Reading the interface between a minibinder and ribosome-binding factor A

We start with a 75-residue minibinder of three helices. Its third helix lies along the target, bacterial ribosome-binding factor A, with support from the other two.

The target sequence: MATRRAMRLGSQIKEELSLILFQEVRDPRIGLVTVIDVVLTPDLKRSKVYVSITGSPEDRKATLASLERAGKFIRHKLAERLAIRFTPEIVFYLDTSIDYGERIDRLLAEIKSKPESP

The starting design: MEELRRALEEMARELEEAERRYGSAGNAFEKFARASRYVLENAERMSEEERRRNFLLLAEARGLIIELRERRAAQ

Backbone model:
Amino acid sequence: MATRRAMRLGSQIKEELSLILFQEVRDPRIGLVTVIDVVLTPDLKRSKVYVSITGSPEDRKATLASLERAGKFIRHKLAERLAIRFTPEIVFYLDTSIDYGERIDRLLAEIKSKPESP
Amino acid sequence: MEELRRALEEMARELEEAERRYGSAGNAFEKFARASRYVLENAERMSEEERRRNFLLLAEARGLIIELRERRAAQ
């Protein structure tokens, strides 16, 4: 069972990575990347980042490889934003099991609820 | 606030382009547009943390809407 600390850090990493990918990654060869979930290993040393990527299977593979190549840069930006003593390493995984309609509806419904509402 | 507005407007343009390119997939863009407008109209009453959270929810939804369009167009 993940600790509350690990879950909060994972949520924080998801937010910061989403911003970094939206604002600071400007490679036109990288397709649209959406951070779906972040799961920390129990030792908090590694962050498993599940992403959805647009395009053909070949486009998605190429984008994933580009993200992995930029991993040190992305981790550096994450460390600047988190201001913690140790920033987990980042490992990217394609998420291929999403029910897009259901998830879109849940995300948009959250916006009209109170922020503390889980 | 100006940065939030510009970013949300950019997302809306991306979704409009995706609908032109791939066709409509239900009313997902309309739902996005309503949620985006709600955030902009209420931004001053939101805390910084609320604005950031809502922005990220919209950004995630945008990515998924575009991918849903691509998948349906490929079928």

All structures and effects on binding here are computed, and none has been measured.

Along the binder's third helix, Arg52, Phe55 and Leu56 meet the target helix bearing Glu15, Leu19 and Phe22. Binder Leu57, Ala61, Leu64 and Leu68 follow another target helix, from Tyr100 to Ile111, which the binder's second helix also touches. Each variant is made from, and compared with, the best design so far, our baseline.

Would you expect leucine 64 to phenylalanine to help this binder engage the target? No, it should hinder engagement. Leu64 sits against target Tyr100, Arg103 and Ile104, and a rigid ring may fit poorly among them. The variant has no reliable placement on the target, so that remains an inference.

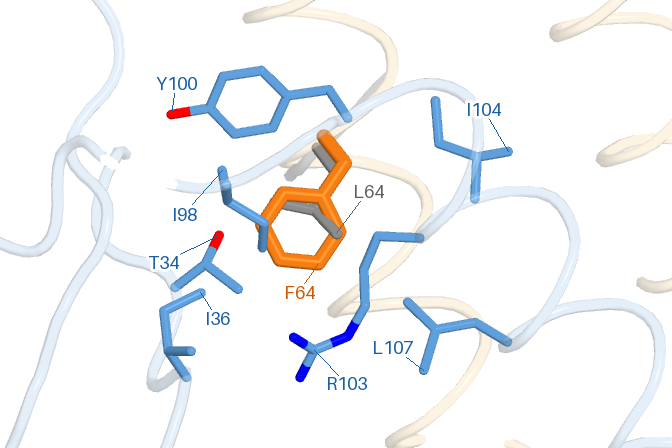
Leucine 64 to phenylalanine near target Tyr100, Arg103 and Ile104, with the old side chain gray, the new one orange and target residues blue. Dashes in these pictures mark polar contacts in a single prediction; the description keeps to bonds found in a majority of the models.

Is a variant combining arginine 52 to glutamate, leucine 57 to aspartate and arginine 62 to lysine an upgrade or a downgrade? A predicted downgrade. In the baseline, Arg52 pairs with target Glu15 and Glu16, Leu57 touches target Glu110 and Ile111, and Arg62 meets target Phe22. Two new acids facing acidic patches could be repelled, but the variant's arrangement is uncertain and no replacement can be singled out.

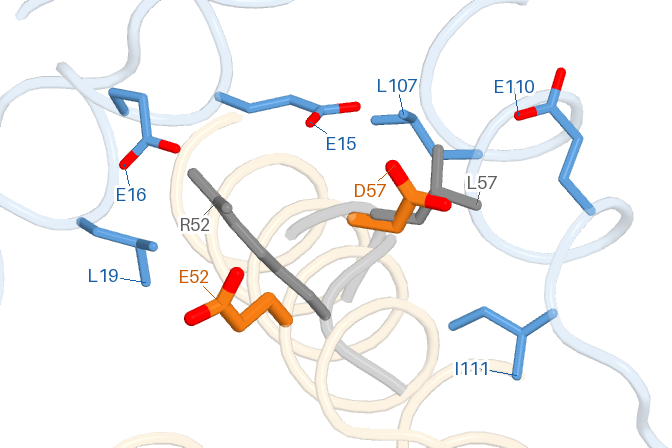
Leucine 57 to aspartate and arginine 52 to glutamate, with target Glu15, Glu16, Glu110 and Ile111.

Before leucine 64 to methionine goes on an order sheet, tell me: does it hurt? Yes, predicted binding suffers, and no dependable complex emerges. Methionine is hydrophobic too, so leucine's compact, branched shape may be what suits the space beside target Tyr100 and Ile104.

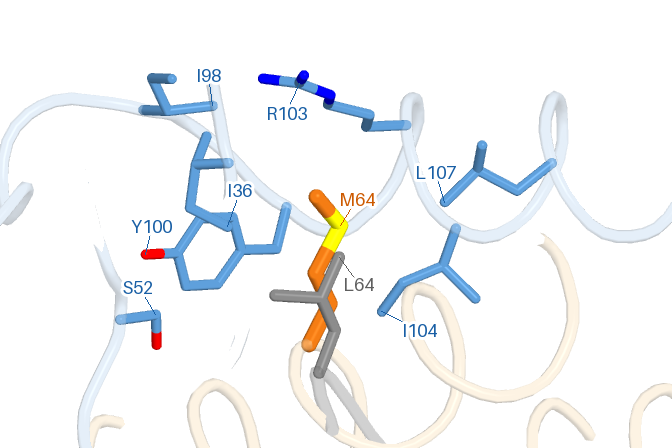
Leucine 64 to methionine, with target Ile98, Tyr100, Arg103 and Ile104.

What does valine 39 to isoleucine do to recognition of the target? Predicted recognition looks essentially the same. On the second helix, valine only grazes target Ile111, while the larger isoleucine rests against it. Elsewhere, binder Arg52 loses its salt bridge to target Glu15, perhaps offsetting the gain. We keep valine.

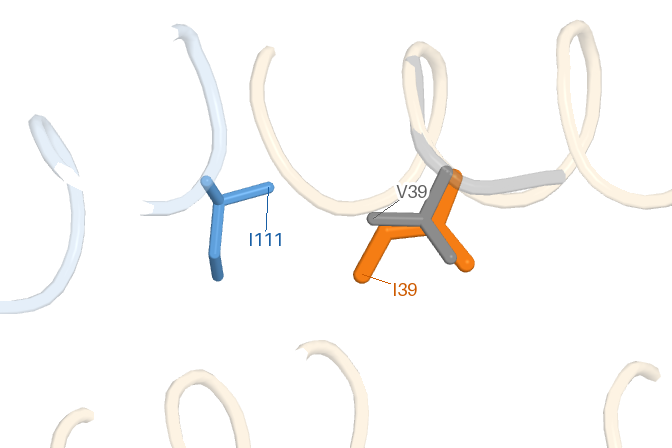
Valine 39 to isoleucine, with target Ile111.

Consider glutamate 60 to arginine. Does it raise, lower or preserve binding? It lowers predicted binding. Binder Glu60 forms salt bridges with target Lys14 and Arg103 and lies against Thr34 and Leu107. Arginine would probably be repelled by those positive neighbours, though its contacts cannot be assigned with confidence.

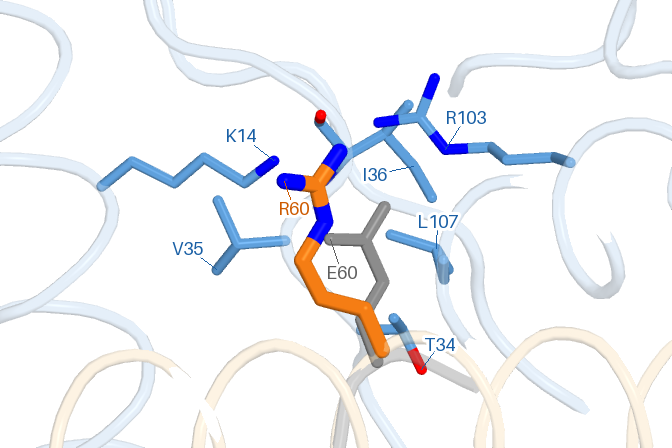
Glutamate 60 to arginine, overlaid on the baseline's pose, with target Lys14, Thr34, Arg103 and Leu107.

In the model, does leucine 56 to histidine tighten or loosen the complex? It loosens the modelled complex, leaving the binder's position unclear. Leu56 lies against target Glu15 and Leu19, and a polar ring is probably a poorer partner for that target leucine.

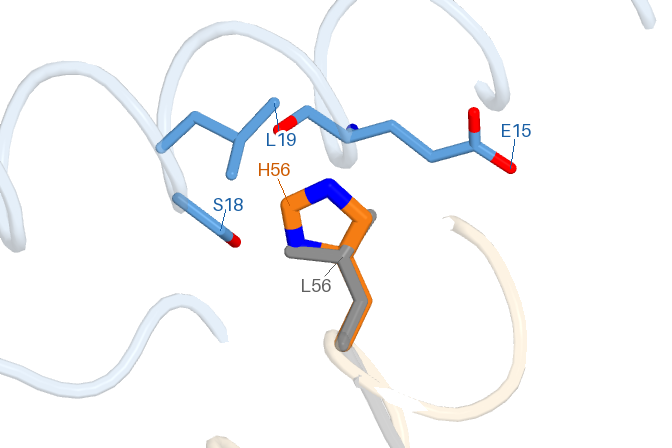
Leucine 56 to histidine, overlaid on the baseline's pose, with target Glu15, Ser18 and Leu19.

Would you expect leucine 64 to glutamine to help? No, it should hinder engagement. There is no trustworthy arrangement to inspect, but burying an amide beside target Tyr100 and Ile104 is likely costly. Together with phenylalanine and methionine, this suggests that both shape and hydrophobicity matter here.

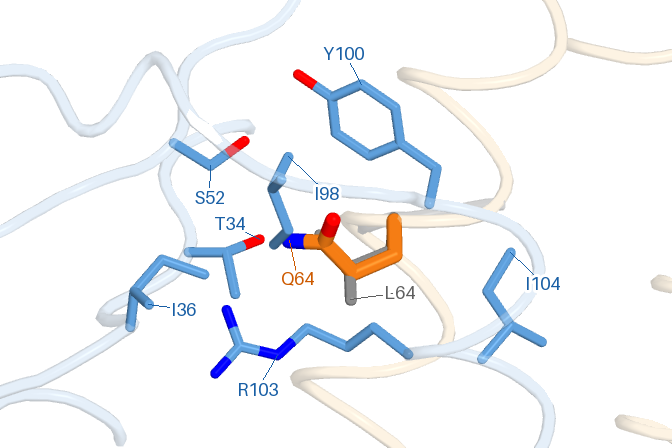
Leucine 64 to glutamine, with target Tyr100, Arg103 and Ile104.

Take phenylalanine 32 to tyrosine, glutamate 50 to aspartate and glutamate 70 to aspartate together: upgrade or downgrade? A predicted downgrade. In the baseline, Phe32 just brushes target Leu108, Glu50 has no lasting target partner, and Glu70 touches target Thr54 and hydrogen-bonds to the Gly55 backbone. A shorter aspartate might miss that backbone, but with combined replacements and an uncertain complex, the cause stays open.

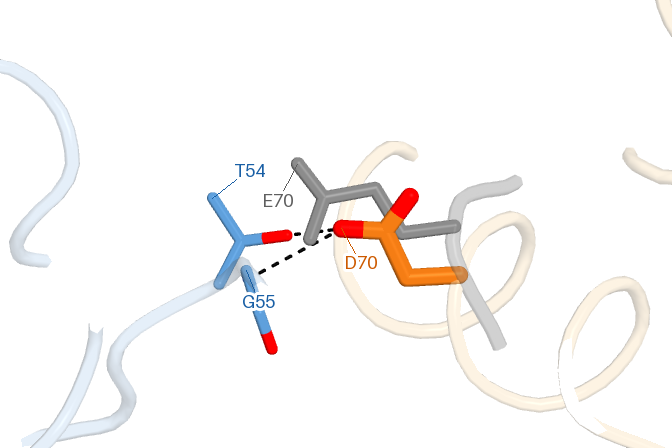
Glutamate 70 to aspartate, with target Thr54 and Gly55.

Before we order arginine 52 to lysine, does it hurt binding? Yes, binding is predicted to suffer, and the binder cannot be placed reliably. The positive charge survives, so bridging target Glu15 and Glu16 may depend on arginine's reach and broad, hydrogen-bonding guanidinium group.

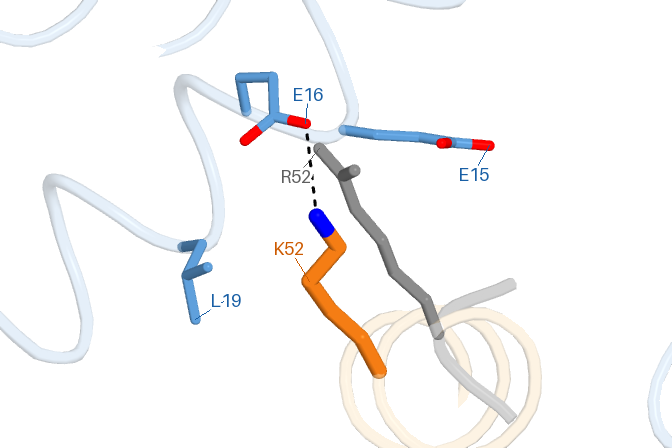
Arginine 52 to lysine, with target Glu15, Glu16 and Leu19.

Can you work out how alanine 28 to leucine, lysine 31 to tryptophan and leucine 57 to lysine together affect recognition? Predicted recognition improves. On the second helix, Ala28 hardly reaches target Leu108, whereas Leu28 settles against Ile104. Trp31 trades lysine's salt bridge with target Asp105 for packing across Asp105, Leu108 and Ala109.

On the third helix, Lys57 keeps leucine's contacts with target Glu110 and Ile111, adds Leu107 and forms a salt bridge to Glu110. Binder Ala7 also gains contact with target Phe22, and binder Leu64 with target Thr34. This variant alone cannot divide the credit, and all three replacements enter the baseline.

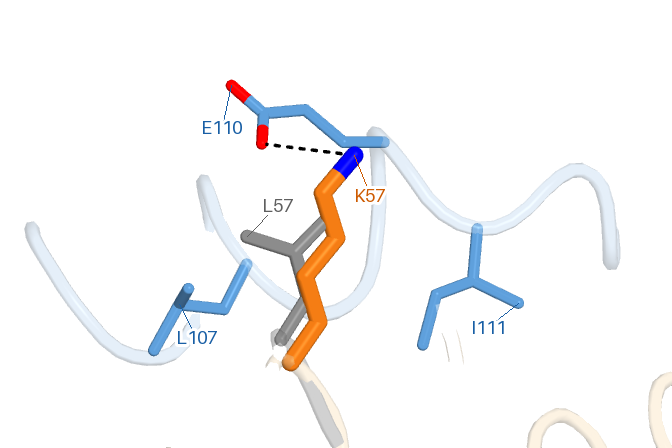
Leucine 57 to lysine, with target Leu107, Glu110 and Ile111.

Consider glutamate 10 to arginine. Does binding rise, fall or hold? It is predicted to rise. Glu10, on the first helix, makes no persistent target contact. Arginine lies against target Phe22 and hydrogen-bonds to its backbone, which plausibly outweighs a new approach of like charges, binder Arg34 and target Lys112. Arg10 joins the baseline.

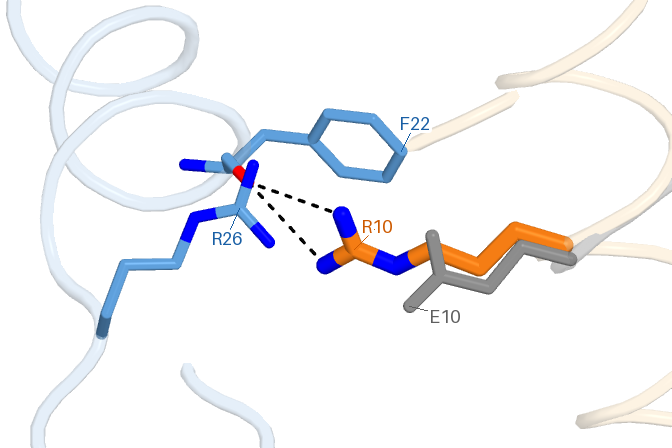
Glutamate 10 to arginine, with target Phe22 and Arg26.

Does tryptophan 31 to lysine tighten or loosen the modelled complex? It loosens it greatly in the model. In this baseline the ring covers target Asp105, Leu108, Ala109 and Lys112, while lysine recovers only the Asp105 salt bridge. This reversal isolates Trp31 and suggests that its broad packing is worth much more than the charge pair.

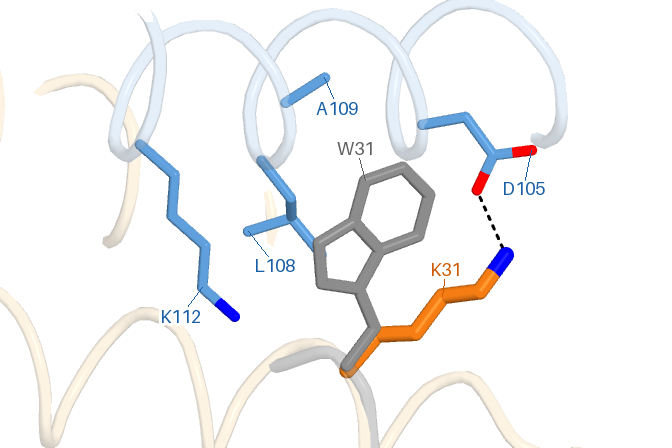
Tryptophan 31 to lysine, with target Asp105, Leu108, Ala109 and Lys112.

Would you expect phenylalanine 29 to histidine to help engagement? Yes, it should help. Neither side chain at this second-helix position stays in touch with the target, so direct contacts do not explain the result. Nearby binder Trp31 now reaches target Lys114 and Pro115, possibly an indirect effect. We carry His29 forward.

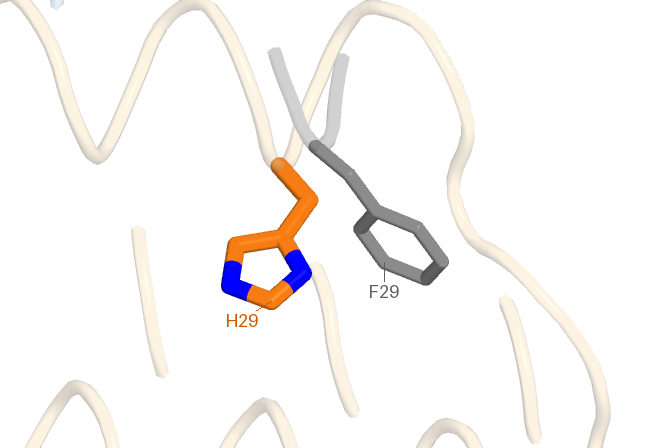
Phenylalanine 29 to histidine, with no target residue near enough to draw.

Is the variant with alanine 7 to phenylalanine, alanine 33 to lysine and arginine 69 to methionine an upgrade or a downgrade? A downgrade in predicted binding. Phe7 keeps alanine's contact with target Phe22 and adds Gln23, while binder positions 33 and 69 have no steady partners before or after. Binder Trp31 loses target Lys114, but this variant cannot tell us which replacement is responsible.

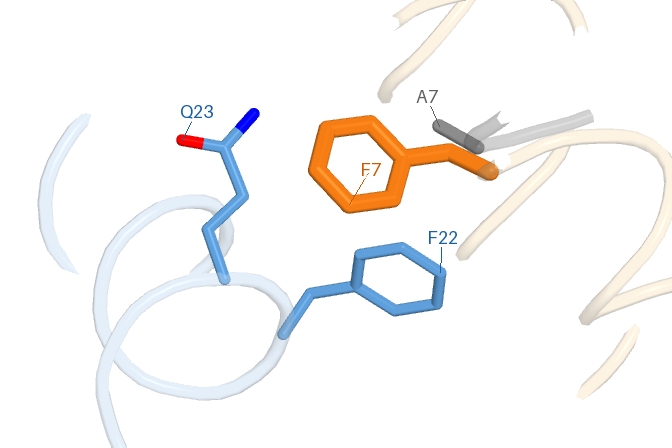
Alanine 7 to phenylalanine, with target Phe22 and Gln23.

Suppose we order tryptophan 31 to lysine with His29 now in place: does it hurt? Yes, predicted binding suffers badly. Packing that extends from target Asp105, Leu108 and Ala109 to Lys114 and Pro115 gives way to the Asp105 salt bridge, and binder Arg62 loses target Leu32. The ring appears just as hard to spare in this setting.

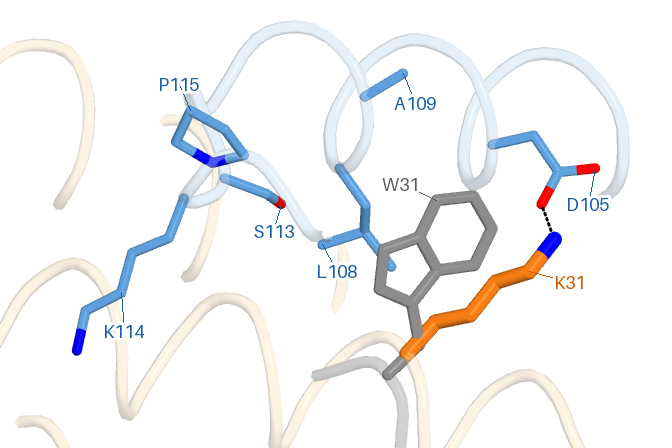
Tryptophan 31 to lysine, with target Asp105, Leu108, Ala109, Lys114 and Pro115.

How does alanine 7 to phenylalanine, on its own, affect recognition? Predicted recognition suffers. From the first helix, the ring again touches target Gln23 as well as Phe22, so the contacts offer no clear explanation. Touching more of the target does not always make a better design.

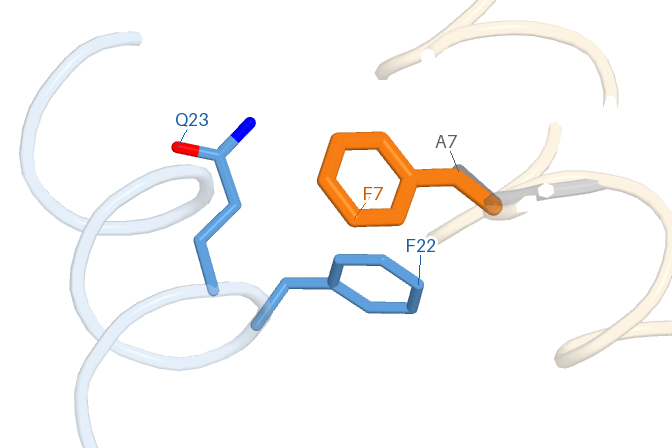
Alanine 7 to phenylalanine, beside target Phe22 and Gln23.

Consider arginine 71 to histidine. Does it raise, lower or preserve binding? It lowers predicted binding sharply. Near the end of the third helix, Arg71 rests on target Tyr100 and hydrogen-bonds to it, despite sitting close to the positive target Arg60. The shorter histidine holds no steady contact, and losing Tyr100 apparently costs far more than easing that repulsion saves.

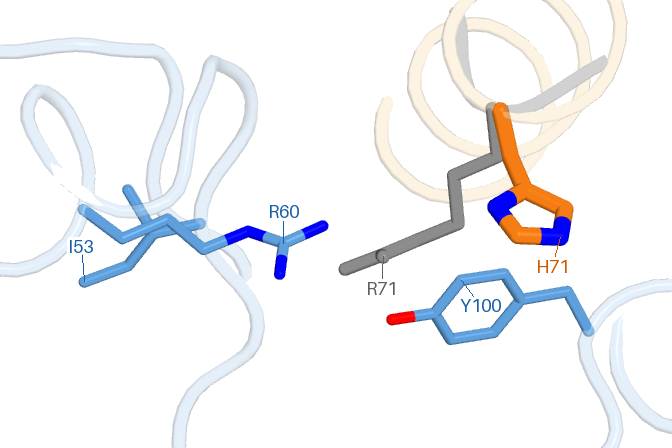
Arginine 71 to histidine, with target Ile53, Arg60 and Tyr100.

In the model, does tryptophan 31 to threonine tighten or loosen the complex? The modelled complex becomes much looser. Of tryptophan's target partners, threonine keeps only Leu108. Binder Phe32 gains contact with that leucine too, but this seems a poor substitute for a ring spanning the target's helix and the loop beyond.

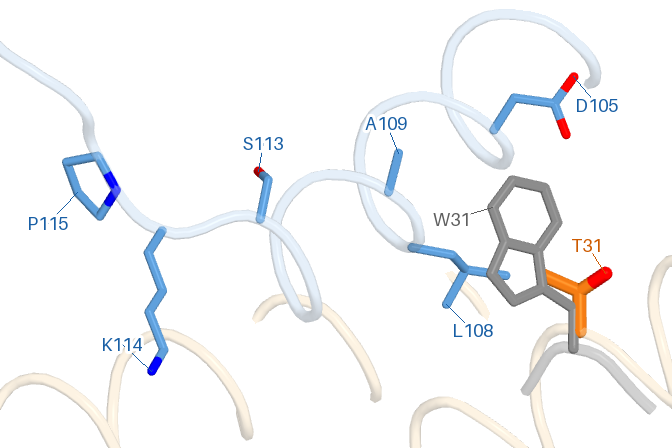
Tryptophan 31 to threonine, with target Asp105, Leu108, Ala109, Lys114 and Pro115.

The best design therefore carries glutamate 10 to arginine, alanine 28 to leucine, phenylalanine 29 to histidine, lysine 31 to tryptophan and leucine 57 to lysine. It is predicted to bind far better than the start, with a confidently modelled interface.

Its sequence: MEELRRALERMARELEEAERRYGSAGNLHEWFARASRYVLENAERMSEEERRRNFLKLAEARGLIIELRERRAAQ

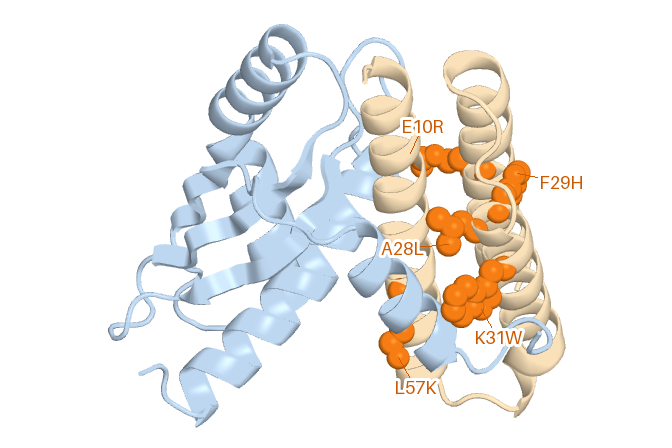
The whole final complex, with the target pale blue, the binder pale orange and side chains that differ from the start as orange spheres.

So what does this target want from a binder? Along the binder's third helix, the predictions favor arginine at 52 facing target Glu15 and Glu16, glutamate at 60 facing target Lys14 and Arg103, leucines at 56 and 64 against hydrophobic surfaces, and arginine at 71 reaching target Tyr100.

On the supporting helices, they favor tryptophan's broad ring at 31, over target Leu108 and its neighbours, and arginine at 10 beside target Phe22. Binder Leu28 and Lys57 belong to the favored combination but are never tested alone, and His29 helps without a steady contact of its own.

The predictions argue against reversing the binder's paired charges, putting polar groups at 56 or 64, giving up the ring at 31 for lysine or threonine, and placing phenylalanine at 7 or histidine at 71. Even lysine at 52 and methionine at 64 fare worse, which suggests that this target is selective about a side chain's shape as well as its chemistry.